# Nanobody variants against a helix-turn-helix regulator

The site on this target, a helix-turn-helix transcriptional regulator from Alphaproteobacteria, poses a mixed chemical problem. One helix presents isoleucine and methionine among arginines and a glutamate, so a binder has to cover nonpolar surface while accommodating charges of both signs. All structures and binding effects described here are computed rather than measured.

Target sequence: MVNQDDDLLRRNKKMPHPTDVHVGHRLREVRIMRGLTQTQLGERLGISFQQVQKYEKGTNRIGSSRLWDMCGILDVPVSFFFEGLGDEKADDEKISRRALQLAKELDRIADDDVKTNFLQLLKVYNTN

Starting nanobody sequence: EVQLVESGGRLVRTGGSLRLSCAASGFTFSDYYMGWFRQAPGKEREVVAAISGRGGLTWHADSVKGRFTISRDNAKNTVYLQMNSLKPEDTAVYYCAAISGEEADGGAYTYWGQGTQVTVSS

Numbering is sequential along each chain and follows no antibody scheme. At the start, binder residues Y33, A50, L57, W59 and Y109 surround target M33, while the binder's CDR3 loop reaches target R28, R31 and Q38. All edits are to the binder.

## 1. G55->S

Binder G55, in CDR2, has no lasting contact with the target. G55->S likely makes the nanobody a tighter binder than the starting design. The serine grazes target E29, a contact too light to explain the gain with confidence. The edit is carried forward.

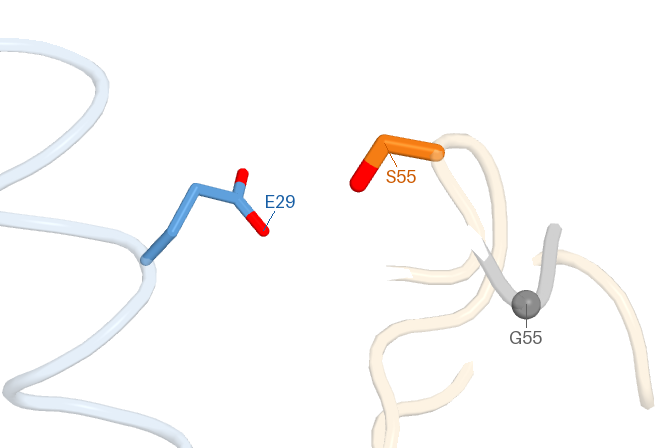
G55->S beside target E29, with the old binder laid onto the new pose, the old side chain gray, the new one orange and target residues blue. Throughout, dashed lines are the polar contacts of just the one model drawn; only those that persist from model to model count as bonds in the text.

## 2. L57->Y + G107->L

Binder L57, in CDR2, rests against target R26, E29 and M33, and G107, in CDR3, brushes target T37. The pair is expected to lower affinity and is dropped. Y57 lies against target F80 instead, and the L107 backbone hydrogen-bonds to target R31. Other contacts rearrange, with binder D105 trading a salt bridge to target R31 for one to target K57. Losing leucine's fit against the helix may contribute.

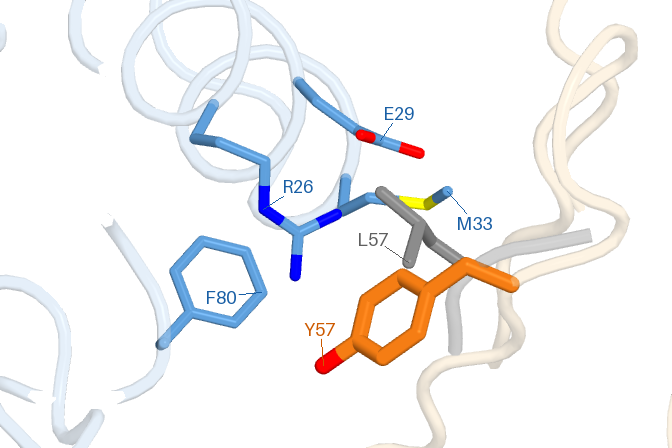
L57->Y with target R26, E29, M33 and F80.

## 3. E102->W + G106->S

In CDR3, E102 lightly touches target R28, and G106 target T37. In terms of predicted binding, this mutant is a large step backward from the best design so far and is discarded. It cannot be placed reliably on the target, and the faint original contacts do not explain why.

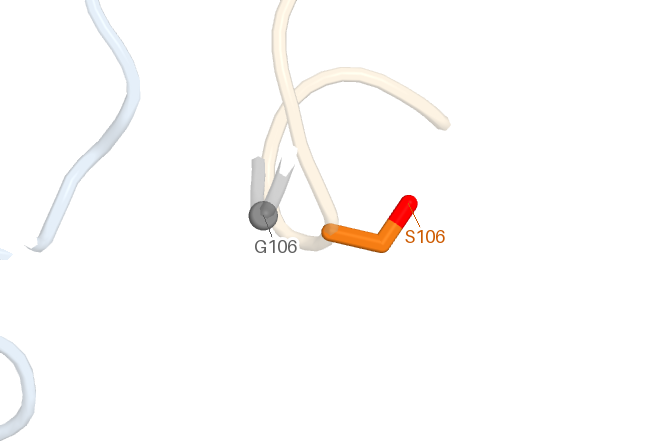
G106->S, with no target residue near enough to be drawn.

## 4. G101->A + A108->S

The backbone of binder G101 hydrogen-bonds to target R28, while A108, also in CDR3, skims target G35 and T37. For this mutant, we'd expect stronger binding than for the best design so far, and both edits are kept. A101 retains the backbone bond, and S108 adds a hydrogen bond to the backbone of target G35. The hydroxyl may anchor the loop and alanine may stiffen it, but their effects are not separated.

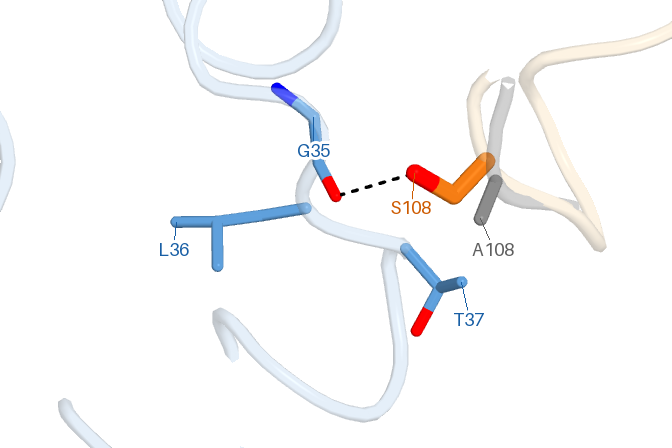
A108->S with target G35, L36 and T37.

## 5. A101->S + Y109->F

Binder A101 bonds to target R28 through its backbone. Y109, in CDR3, lies against target M33 and G35 and hydrogen-bonds to the M33 backbone. In short, binding is likely much worse, and neither edit is kept. No dependable binding geometry emerges. Phenylalanine lacks tyrosine's hydrogen-bonding hydroxyl, a plausible cause, although the serine could also matter.

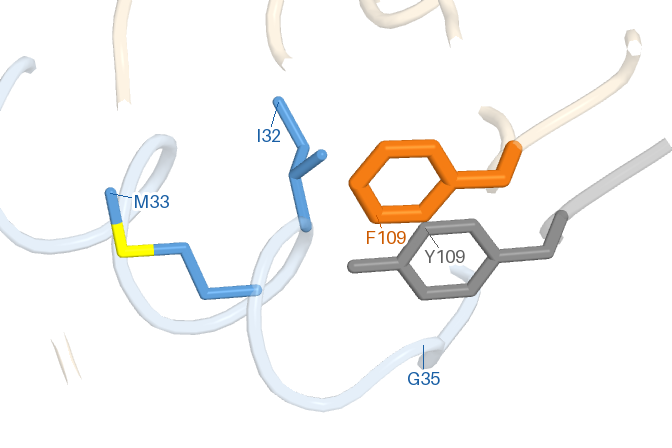
Y109->F with target I32, M33 and G35.

## 6. S52->Q + D105->K

Binder S52, in CDR2, grazes target E29 and M33. D105, in CDR3, forms salt bridges with target R28 and R31, rests against target Q38 and sits near the like-charged target E56. Modelled binding deteriorates sharply, so the pair is dropped. Q52 gains a hydrogen bond to target E29, but K105 only brushes the arginines and Q38, and binder S108 loses its bond to target G35. Putting a positive charge beside the arginines probably outweighs the new bond.

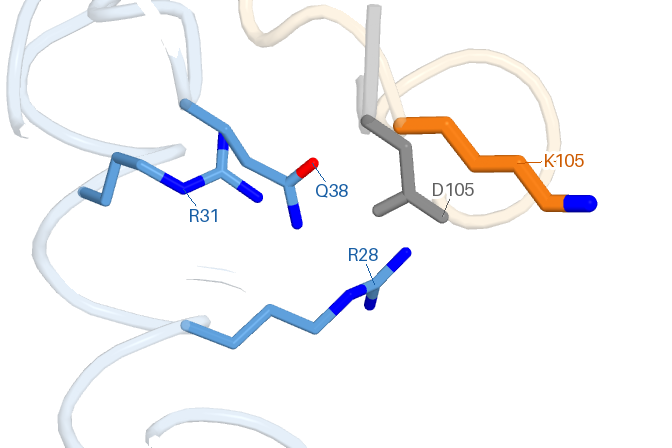
D105->K with target R28, R31 and Q38.

## 7. S55->R + T58->F

In CDR2, S55 just reaches target E29, and T58 target M33. These edits likely make a looser binder than the best design so far and are not retained. F58 still makes only marginal contact with target M33, while R55 sits near target R26, where repulsion may contribute to the loss.

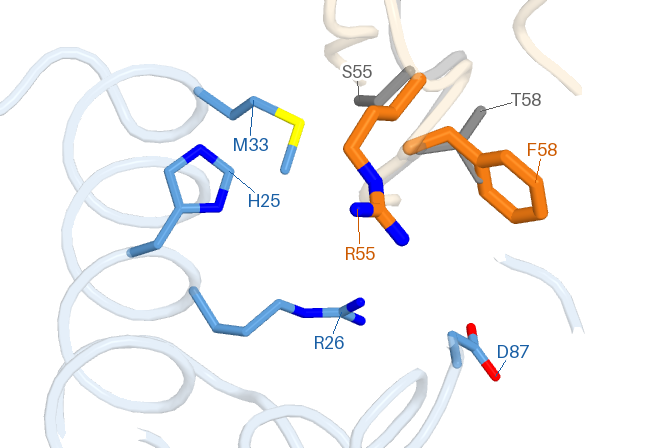
S55->R + T58->F with target H25, R26, M33 and D87, the old binder laid onto the new pose.

## 8. D105->T + G107->A

Binder D105 pairs with target R28 and R31, and G107 skims target L36 and T37. The edits are expected to lower affinity greatly and are discarded. The mutant has no well-defined placement on the target. Neutral threonine cannot form salt bridges, which may explain the result, though replacing glycine could also strain the loop.

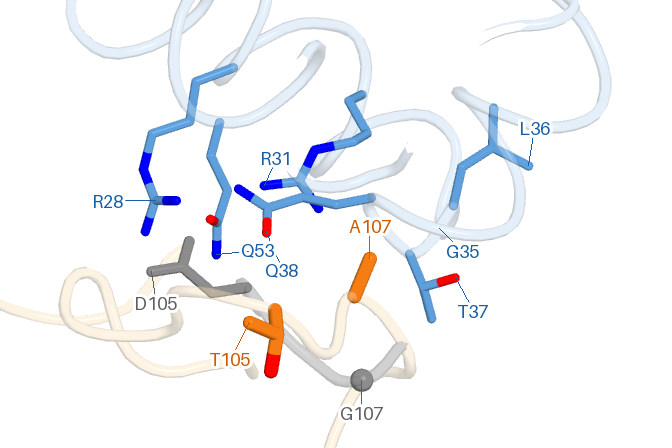
D105->T + G107->A with target residues including R28, R31, L36, T37 and Q38.

## 9. Y33->M + Y109->F

Binder Y33, in CDR1, hydrogen-bonds to target E29 and covers target I32 and M33. Y109 bonds to the backbone of that same methionine. In terms of predicted binding, the pair is a major step backward and is dropped. Again the bound arrangement is uncertain. Loss of the tyrosine hydroxyls is a likely reason, and Y109->F is shared with mutant 5, but neither mutant isolates it.

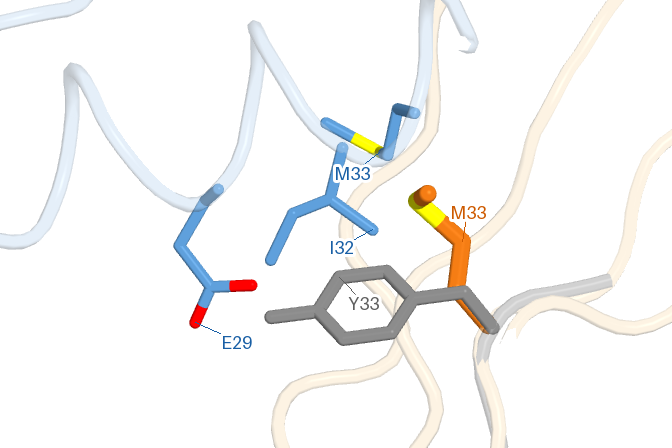
Y33->M with target E29, I32 and M33, the mutant laid onto the earlier design's pose.

## 10. D105->E + S108->D

Binder D105 bridges target R28 and R31, and S108 bonds to the backbone of target G35. For this mutant, we'd expect far weaker binding than for the best design so far, which stays unchanged. No reliable complex is predicted. Glutamate keeps the charge but may be too long, while aspartate at 108 cannot normally donate a hydrogen bond as serine does. Either could be responsible.

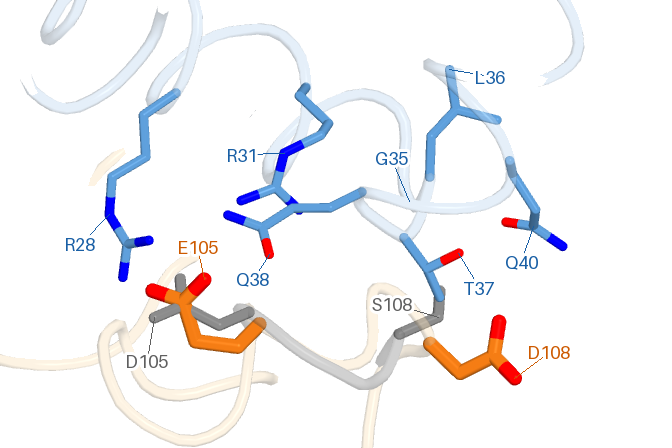
D105->E + S108->D with target residues including R28, R31, G35 and Q38, the mutant laid onto the earlier design's pose.

## 11. S55->R + L57->Y

Binder S55 grazes target E29, and L57 nestles among target R26, E29, M33 and F80. The short version is likely worse binding, and the pair is set aside. R55 now forms a salt bridge with target E93, while Y57 keeps target R26 and E29 but loses M33 and F80. As in mutant 2, tyrosine gives up packing against the methionine, suggesting that the smaller, branched leucine fits better.

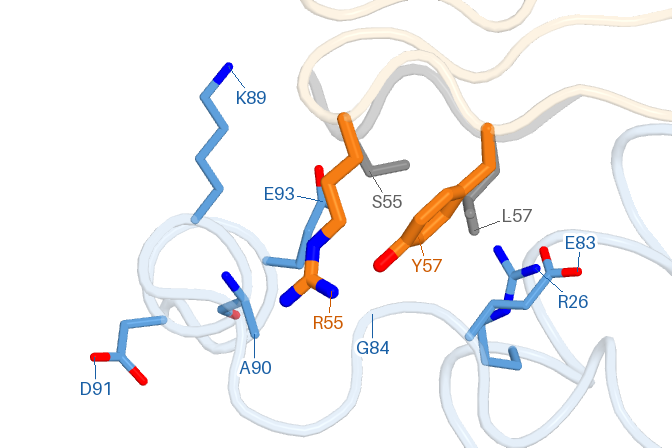
S55->R + L57->Y with target residues including R26 and E93, the old binder laid onto the new pose.

## 12. G106->N + T110->K

In CDR3, G106 brushes target T37, and T110 has no persistent target contact. Computed binding improves after these edits, and both are carried forward. N106 still only brushes target T37, and K110 finds no stable partner, so the contacts leave the gain unexplained.

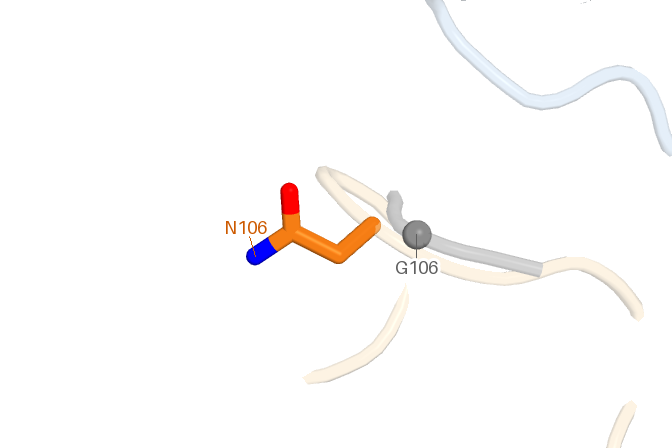
G106->N, with no target residue near enough to be drawn.

## 13. D105->P + S108->A

Binder D105 still pairs with target R28 and R31, and S108 bonds to target G35. The edits likely give a looser binder than the best design so far and are dropped. P105 merely skims target R28, R31 and Q38, and A108 lacks the hydrogen bond. Binder V47 and D62 gain packing against target R34 and D75, respectively, apparently too little to offset the lost polar contacts.

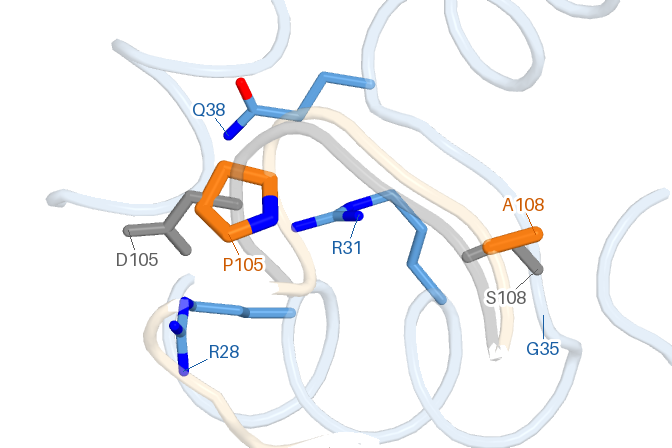
D105->P + S108->A with target R28, R31, G35 and Q38, the old binder laid onto the new pose.

## 14. S52->N + D105->K

Binder S52 lightly touches target E29 and M33, and D105 forms salt bridges with target R28 and R31. This pair is expected to lower affinity substantially and is not kept. N52 hydrogen-bonds to target E29, and the K105 backbone to target R31 and Q38, but the salt bridges disappear and binder W59 loses its bond to the target D75 backbone. As in mutant 6, charge reversal is the likeliest cause.

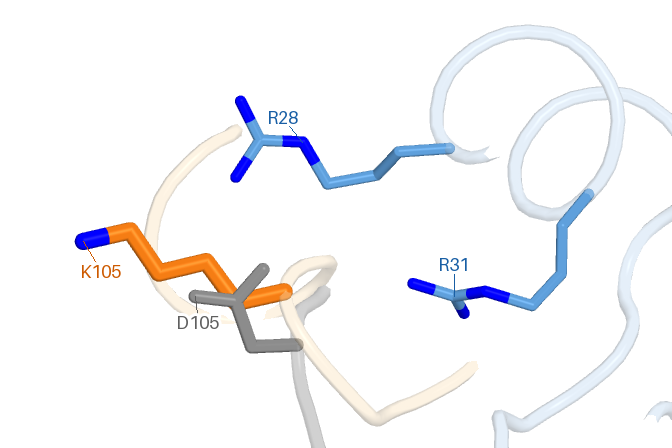
D105->K with target R28 and R31, the old binder laid onto the new pose.

## 15. R54->Y

Binder R54, in CDR2, makes no sustained contact with the target. Predicted binding remains comparable after R54->Y, and the arginine stays. Y54 does not engage the target either, which probably explains the tolerance.

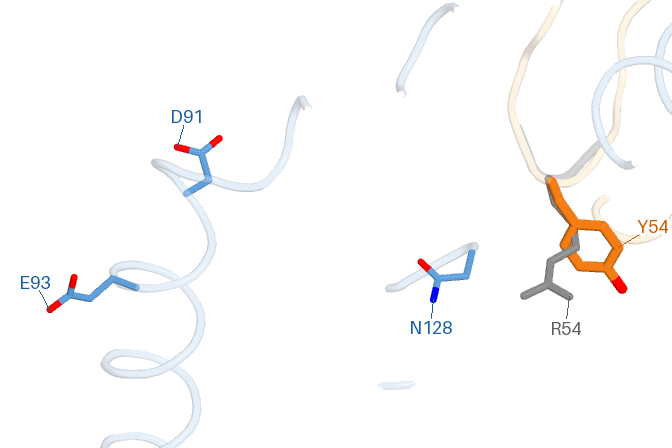
R54->Y with target D91, E93 and N128.

## The best design and what the target wants

The best design overall is mutant 12, carrying G55->S + G101->A + G106->N + A108->S + T110->K. It is predicted to bind far better than the start, and its interface is modelled with confidence.

Final sequence: EVQLVESGGRLVRTGGSLRLSCAASGFTFSDYYMGWFRQAPGKEREVVAAISGRSGLTWHADSVKGRFTISRDNAKNTVYLQMNSLKPEDTAVYYCAAISAEEADNGSYKYWGQGTQVTVSS

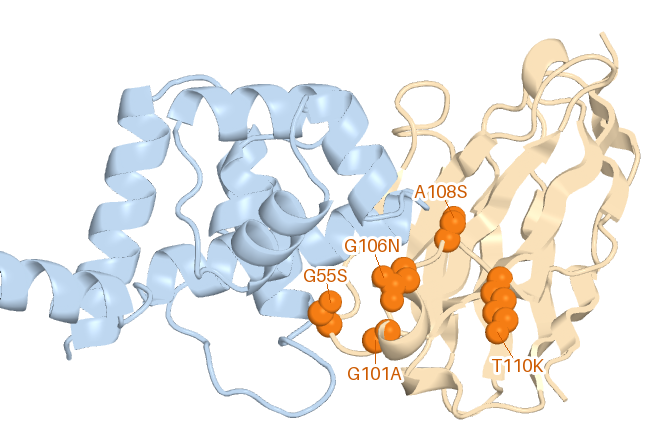
The whole final complex, with the target pale blue, the binder pale orange and side chains that differ from the start as orange spheres.

The predictions favor a nonpolar enclosure for target M33, built from binder Y33, A50, L57, W59 and Y109. Its rim needs hydrogen-bond donors: Y33 for target E29, W59 for the target backbone at L74 and D75, Y109 for the backbone at M33, and a small serine at 108 for the backbone at G35. At target R28 and R31, the predictions favor a short, acidic aspartate at binder position 105, supported by backbone bonds from binder A101 and A104. Binder S55 and the pair N106 and K110 are also favored, without a clear explanation in the contacts.

Because most edits come in pairs, preferences at individual positions remain inferences. With that limit, the predictions argue against removing or reversing the charge at binder position 105, losing the hydroxyls at 33, 108 and 109, and placing tyrosine at 57 or arginine at 55.